# Varying a nanobody against a Rotaria phosphatase domain

The target is the Swiss Army Knife protein DSP-PTPase phosphatase domain-containing protein from Rotaria.

Target sequence: MNNYININVVHDSMPPYFSWIEDGVLAASAQPFHHSHMQYLRSHRIHLIVNIGIDTPPYSNVFKYVCFSIAEHCCPTFEQIIDFINLVSSARDHGEPILIQSIRGQGTLAIFIACYLAVRWTCSAEVAINSLIKIRPASFDNDIQKNNVKHFVTYWHKCHTQLNV

Starting nanobody, numbered sequentially along the chain: QVQLQESGGGLVQPGGSLRLSCAASGFTLRNYIMSWVRQAPGEGREWVSFILPSTGSAYYADSVKGRFTIARDNVKNTLYLLMDSLKSDDTAVYYCAKINFFEYSEDSGYWGQGTQVTVSS

Predicted structure:
């Protein structure tokens, strides 16, 4: 059973379904579950993990955790999305990248990422969704999730256009 | 000008309580991630707590969970740290900060002058 110690020992291992969304700023993965995943994250200076959909305590004291508890088949609130965007922006300003994770690394997690990309790059929801799919092909489970991105981006533009009038 | 002014520190016995205040001016506190950071003598700065602007969700370092509460009063534009069950290990200068909640840095945002909390038997 422990034959994998021999393959495990050589190097730190990426968490499952790990991708950089924005190099040195934001990464995404399915749930890390092995010590080598934690070593990998620390070696890339990730100190904060944003957890989507699980309201459980962190597995390690070496990371700070922010948990957005979202019931299965529900979409995040706009307030949760805005708080995520602010967290990523703060991480970028301080040079301290963030990991966003969920059990599968897909679905509701992708709503957060696509909304971030649309705000970050000042692009349409469609451009942000397609850009994420190129990085992470199985990001969205359904069109309801994509529509939630579109609704958030419309809301975001209205709020920021009014501030500039 | 952006300003943060901490107050409410002092000398307290173990098991005691304090309320720290941070009056903010020059910006609307509710629009930003706000945090408390502390520095014990001879040590680096460490985060204590932060509050997310839109949800109001609060997060705490493991060393203070269940004992400290971060809160804000958006009318008074003031951030609070309610500290209960104080221990000698809580002795530090406490700073309010506008942006920094991971690794504290003077270059990363605005923070105040600090307020001394001393817990001694």
């Amino acid at each position: 059973m422990n034959n994998y110690i021999n393959i495990n020992v050589v190097h730190d291992s990426m968490p499952p379904y790990f991708s950089w969304i924005e190099d040195g700023v934001l990464a995404a993965s399915a749930q890390p579950f092995h010590h080598s995943h934690m070593q990998y994250l620390r070696s890339h200076r990730i100190h904060l993990i944003v957890n989507i959909g699980i309201d459980t305590p962190p597995y390690s004291n070496v990371f700070k955790y922010v948990c957005f508890s979202i019931a299965e088949h529900c979409c995040p609130t706009f307030e949760q999305i805005i708080d995520f965007i602010n967290l990523v922006s703060s991480a970028r300003d301080h040079g301290e990248p963030i990991l966003i994770q969920s059990i599968r690394g897909q679905g509701t997690l992708a709503i957060f990422i696509a909304c971030y990309l649309a705000v970050r790059w000042t692009c349409s929801a469609e451009v942000a969704i397609n850009s994420l799919i190129k990085i992470r092909p199985a990001s969205f489970d359904n069109d309801i999730q994509k529509n939630n991105v579109k609704h958030f981006v419309t809301y975001w533009h209205k709020c920021h256009t009014q501030l500039n009038v | 000008q952006v300003q943060l002014q901490e107050s409410g520190g002092g000398l307290v016995q173990p098991g005691g309580s304090l309320r720290l205040s941070c009056a903010a001016s020059g910006f609307t506190l509710r629009n930003y991630i706000m945090s408390w950071v502390r520095q014990a003598p001879g040590e680096g700065r460490e985060w204590v707590s932060f509050i997310l602007p839109s949800t109001g969700s609060a997060y705490y370092a493991d060393s203070v969970k269940g004992r400290f509460t971060i809160a804000r009063d958006n009318v008074k534009n003031t951030l609070y740290l309610l500290m209960d069950s104080l221990k000698s290990d809580d002795t530090a200068v406490y700073y309010c900060a506008k942006i920094n909640f991971f690794e504290y840095s003077e270059d990363s945002g605005y923070w105040g002058q600090g307020t001394q909390v001393t817990v001694s038997s």

All structures and binding effects here are inferred by computation, and none has been measured.

1. L52M+S54N+T55Q: a worse binder, by prediction, than the starting design, which is our template until something beats it. In the template's CDR2 loop, L52 rests against target F68, D83 and L87, while S54 and T55 hydrogen-bond to D83 on a target helix. The variant has no reliable placement on the target. Longer side chains may spoil a close fit, but no single replacement can be blamed.

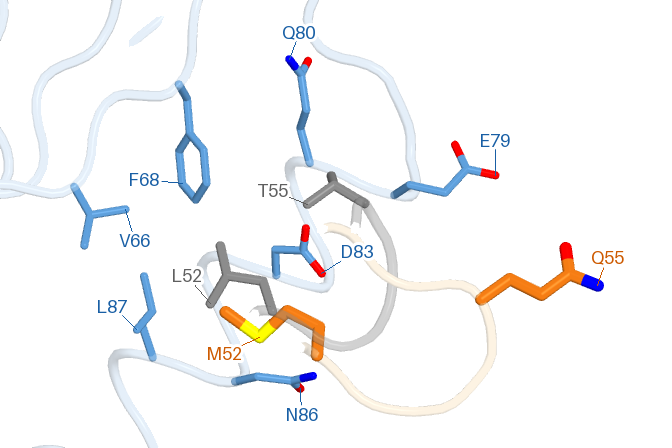
L52M and T55Q near target F68, E79, Q80, D83 and L87, with old side chains in gray, new ones in orange and target residues in blue. These views use one predicted model apiece and draw its polar contacts as dashes; the text goes by what most predictions agree on, which may be fewer bonds.

2. The F50A form of the binder is predicted to grip the target less tightly. The ring of binder F50 lies against V66 on a target strand, and with alanine there the model finds no convincing complex. A methyl group probably cannot cover the hydrophobic surface that the ring does.

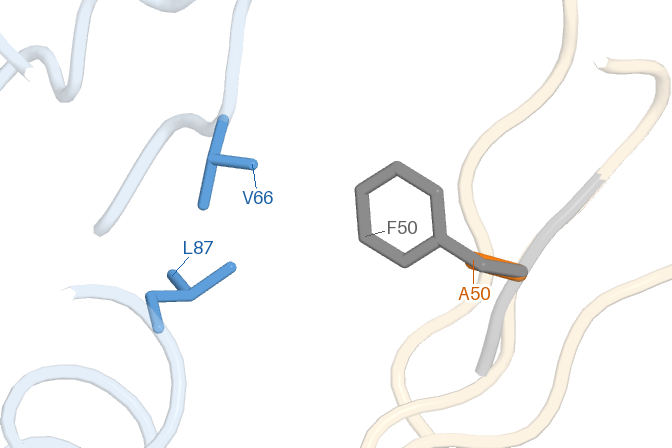
F50A, laid onto the template's pose, beside target V66 and L87.

3. Once S54G is in the sequence, affinity is expected to be lower. Binder S54 touches target E79 and I82, and its backbone hydrogen-bonds to D83. Glycine could in principle keep that bond, yet the variant's docking is uncertain. Removing the side chain may cost packing and make the loop too flexible.

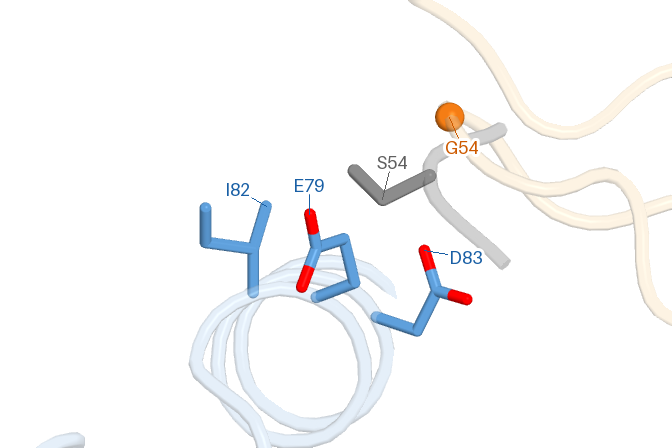
S54G, overlaid on the template's pose, with target E79, I82 and D83.

4. In the P53V+Y59L+N100L variant, the modelled bond with the target is weaker than in the template. Binder P53 only grazes target D83 and N86, whereas Y59 leans on target V66 and hydrogen-bonds to the backbone of C67. In CDR3, N100 meets target H94. No dependable new contacts emerge. Losing the tyrosine hydroxyl, the proline's rigidity or the asparagine's polarity could each contribute.

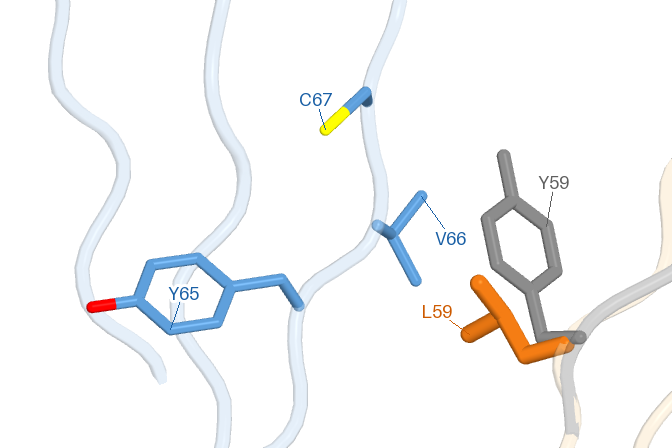
Y59L, laid onto the template's pose, alongside target Y65, V66 and C67.

5. In this model, L52S+I99E+F101L appears to leave the binder worse at binding the target. Binder L52 and F101 both touch target L87 in the template, and I99 brushes target S90 and H94. The variant does not settle into a clear position. Serine may be too small and polar to stand in for L52, and glutamate may be unwelcome near target D93.

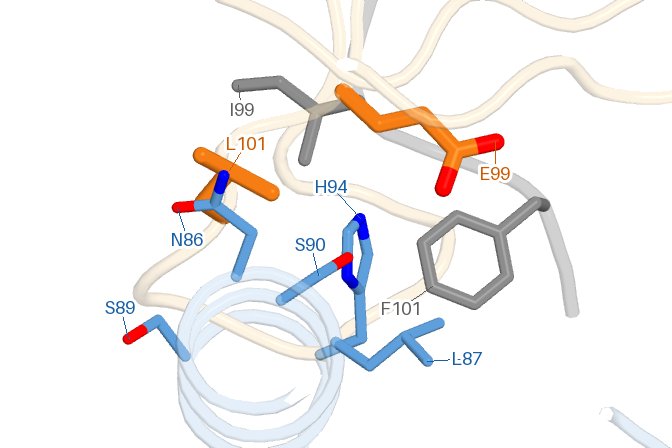
F101L and I99E, overlaid on the template's pose, near target L87, S90 and H94.

6. I99R+F101V: a far better binder in the prediction, and the new template. Where isoleucine hardly reaches the target, R99 forms a salt bridge with target D93 and a hydrogen bond from its own backbone to S90. Binder position 101 switches partners from target L87 to L48, and the unchanged binder P53 now rests on target N86. New polar contacts and a reseated CDR3 plausibly both help, though their shares cannot be separated.

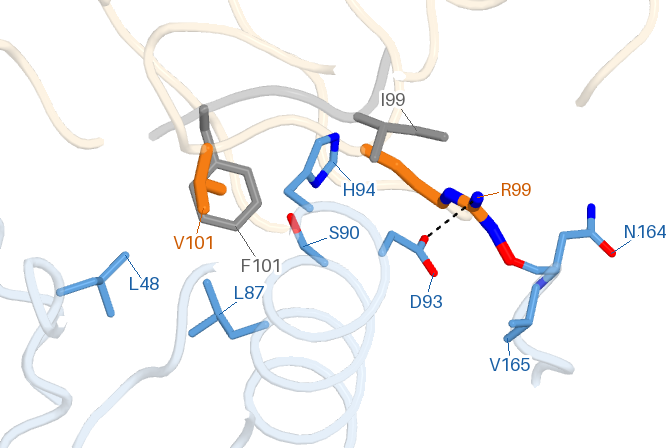
I99R and F101V among target L48, L87, S90, D93 and H94.

7. The Y59R+R99N form is computed to hold the target less tightly than the template. Binder position 59 trades its packing against target V66 for a hydrogen bond to the backbone of Y65. N99 keeps the backbone bond to target S90 and turns the D93 salt bridge into a hydrogen bond, while binder P53 loses its hold on target N86. This variant alone cannot tell us which change is costly.

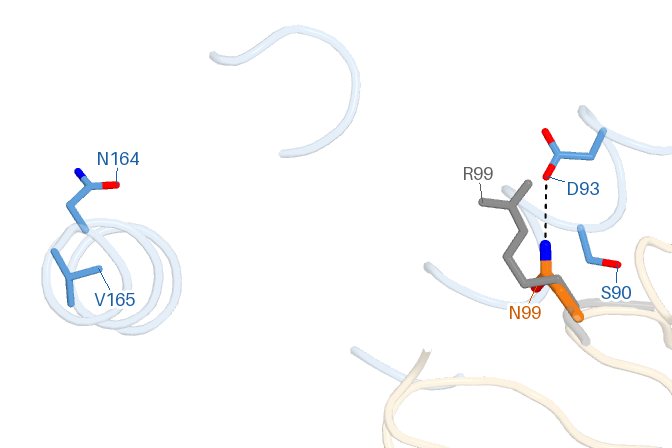
R99N with target S90, D93, N164 and V165.

8. With Y32L+Y59R in the sequence, predicted affinity is far lower. Binder Y32, in CDR1, has no lasting contact with the target, while Y59 covers target V66. The variant cannot be placed with confidence. Arginine may be a poor substitute for that ring, and Y32 might support the binder's own loops, but the contacts do not explain the size of the drop.

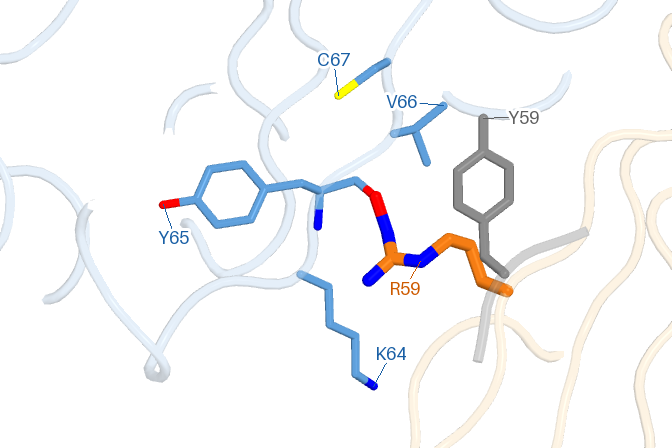
Y59R beside target K64, Y65, V66 and C67.

9. In the S54Y+T55Y+N100D variant, the computed bond with the target is much weaker than in the template. Binder S54 and T55 nestle against the target helix around E79 and D83, and N100 lies against target H94. No trustworthy arrangement replaces these contacts. Two bulky rings probably crowd the helix, and aspartate adds negative charge near an already acidic surface.

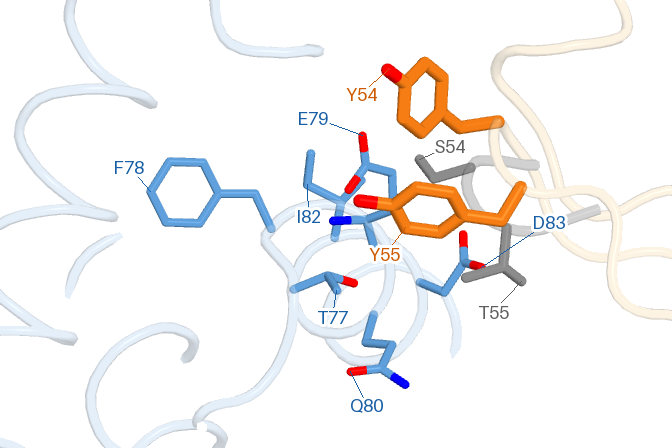
T55Y and S54Y, laid onto the template's pose, near target E79, Q80, I82 and D83.

10. In this model, L52K+N100D seems to make the binder far worse at engaging the target. Its position becomes unclear, so neither L52's contacts with target F68, D83 and L87 nor N100's with target H94 have a known successor. Lysine might pair with D83, but it would also bring a charge into a largely oily patch. N100D again shares the suspicion.

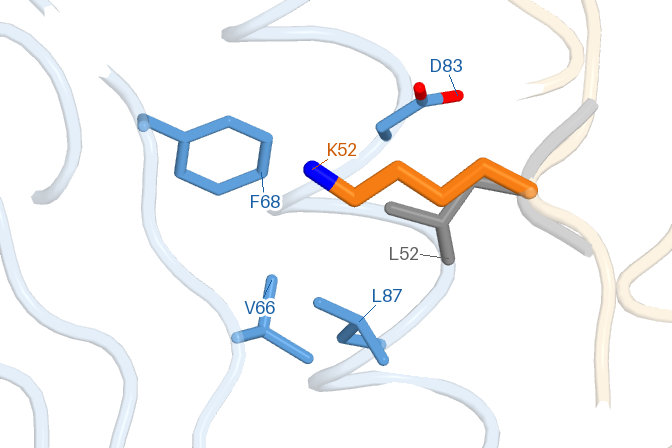
L52K, overlaid on the template's pose, with target V66, F68, D83 and L87.

11. N100D+V101P: a much worse binder, as modelled. The template sets N100 against target H94 and V101 against target L48, whereas the variant has no well-defined binding mode. Proline restricts the backbone and may distort CDR3. Every variant carrying N100D has fared badly, but always with other replacements, so its own effect is unproven.

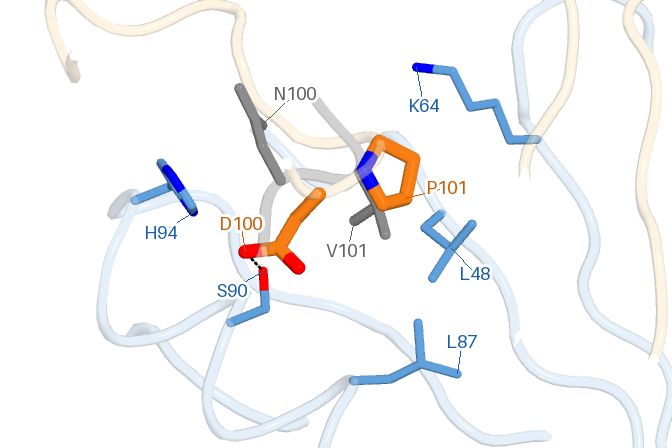
V101P and N100D near target L48, S90 and H94.

12. The K98N+F102Y form is predicted to grip the target far less tightly. Binder F102 sits among target L48, A91, H94 and E96, while K98 makes no consistent contact. The model gives no firm placement afterwards. The added hydroxyl may not fit the ring's niche, or K98 may help to shape CDR3 from within.

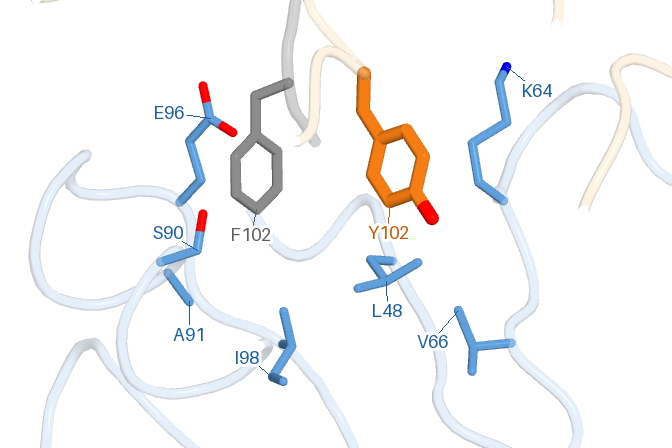
F102Y among target L48, S90, A91, E96 and I98.

13. Once R99N alone is in the sequence, expected affinity is higher, and this variant becomes the template. The backbone hydrogen bond to target S90 stays, and a neutral hydrogen bond replaces the salt bridge with D93. A positive charge therefore seems unnecessary, and a compact polar side chain may be easier to hold in place, though the contacts alone do not explain the gain. Variant 7 differs from this one only by Y59R, which points to that replacement as its liability.

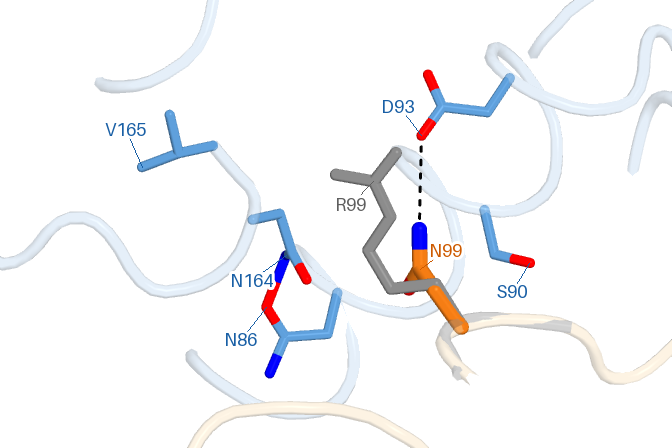
R99N near target N86, S90 and D93.

14. In the L52R variant, the predicted bond with the target is far weaker than in the template. Leucine fits against target F68, D83 and L87, and with arginine no credible complex is found. Even with D83 available as a partner, a long, charged side chain seems ill suited to these hydrophobic neighbours. Along with the mixed variants carrying methionine, serine or lysine here, this suggests that both leucine's shape and its oiliness matter.

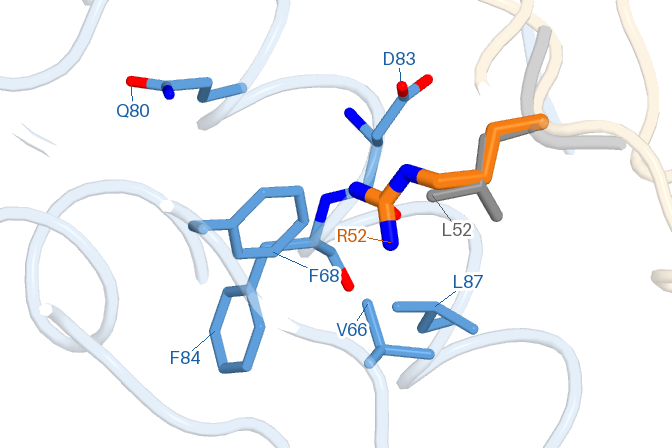
L52R, laid onto the template's pose, with target F68, D83, F84 and L87.

15. In this model, S54A+V101L+E106R appears to leave the binder better at binding the target, and all three replacements join the template. A54 keeps serine's contacts with target E79 and I82 and the backbone bond to D83, so the hydroxyl looks dispensable. L101 still meets target L48, now with a larger side chain. Binder position 106 has no stable contact before or after, though reversing its charge may suit the acidic site from a distance. With the partners unchanged, the source of the gain remains open.

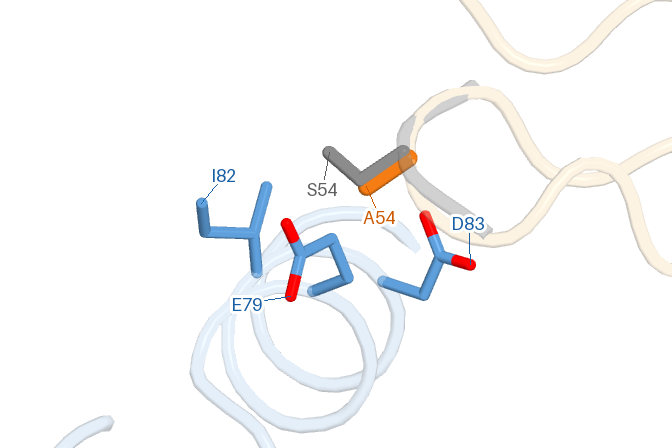
S54A beside target E79, I82 and D83.

16. T55Y+Y59F: a far worse binder, according to the prediction. In the template, T55 touches target E79 and Q80 and hydrogen-bonds to D83, while Y59 covers target V66 and bonds to the backbone of C67. The variant lacks a reliable fit. Tyrosine probably cannot put its hydroxyl where threonine does, and phenylalanine has none, so either or both may be responsible.

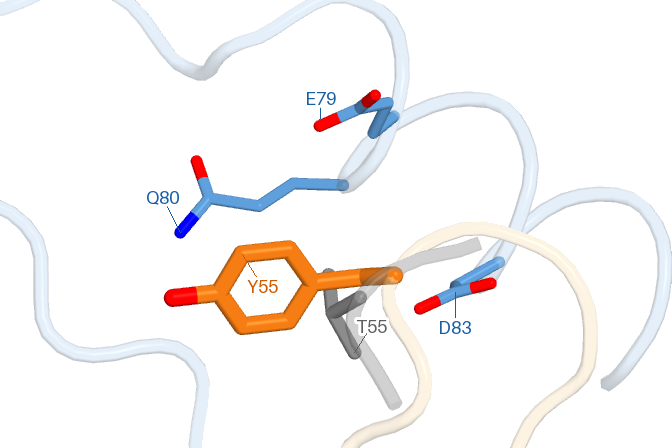
T55Y with target E79, Q80 and D83.

The best design overall is variant 15, which carries S54A+I99N+F101L+E106R relative to the start. It is predicted to bind far better than the starting nanobody, and its interface is modelled with confidence.

Final sequence: QVQLQESGGGLVQPGGSLRLSCAASGFTLRNYIMSWVRQAPGEGREWVSFILPATGSAYYADSVKGRFTIARDNVKNTLYLLMDSLKSDDTAVYYCAKNNLFEYSRDSGYWGQGTQVTVSS

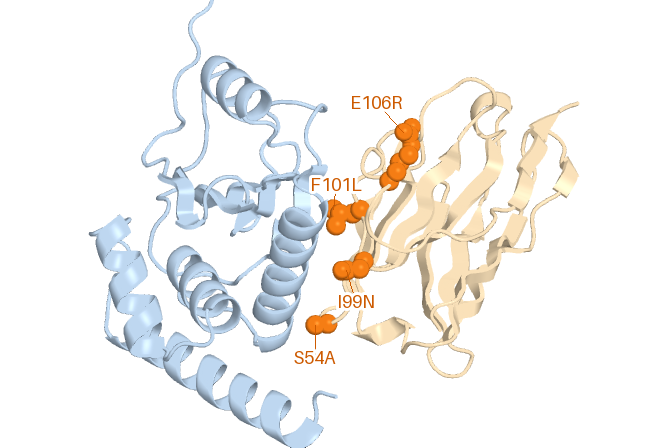
The whole final complex, with the target in pale blue, the binder in pale orange and the side chains that differ from the start as orange spheres.

The predictions favor a binder whose CDR2 fits closely against the target's helix and neighbouring strand. That means leucine at 52 against target F68 and L87, a small side chain such as alanine or serine at 54, and threonine at 55 to hydrogen-bond with target D83. Aromatic F50 and Y59 cover target V66, with the tyrosine also reaching the strand's backbone. Binder I33 and W47, never varied, add packing against target N86 and L87, and K64, respectively.

In CDR3, the predictions favor asparagine at 99, whose backbone bond to target S90 persists in the final design although its D93 contact does not. They also favor keeping N100 to hydrogen-bond with target H94, an aliphatic residue at 101 against target L48, and F102 beside target A91 and H94. In the final model, binder E103 adds a salt bridge with target K64, and S105 rests on target H94.

The clearest things to avoid, on these predictions, are alanine at binder position 50, arginine at 52 or 59, and glycine at 54. Bulky rings at 54 and 55, aspartate at 100, proline at 101 and tyrosine at 102 also look risky, though each appears only alongside other replacements.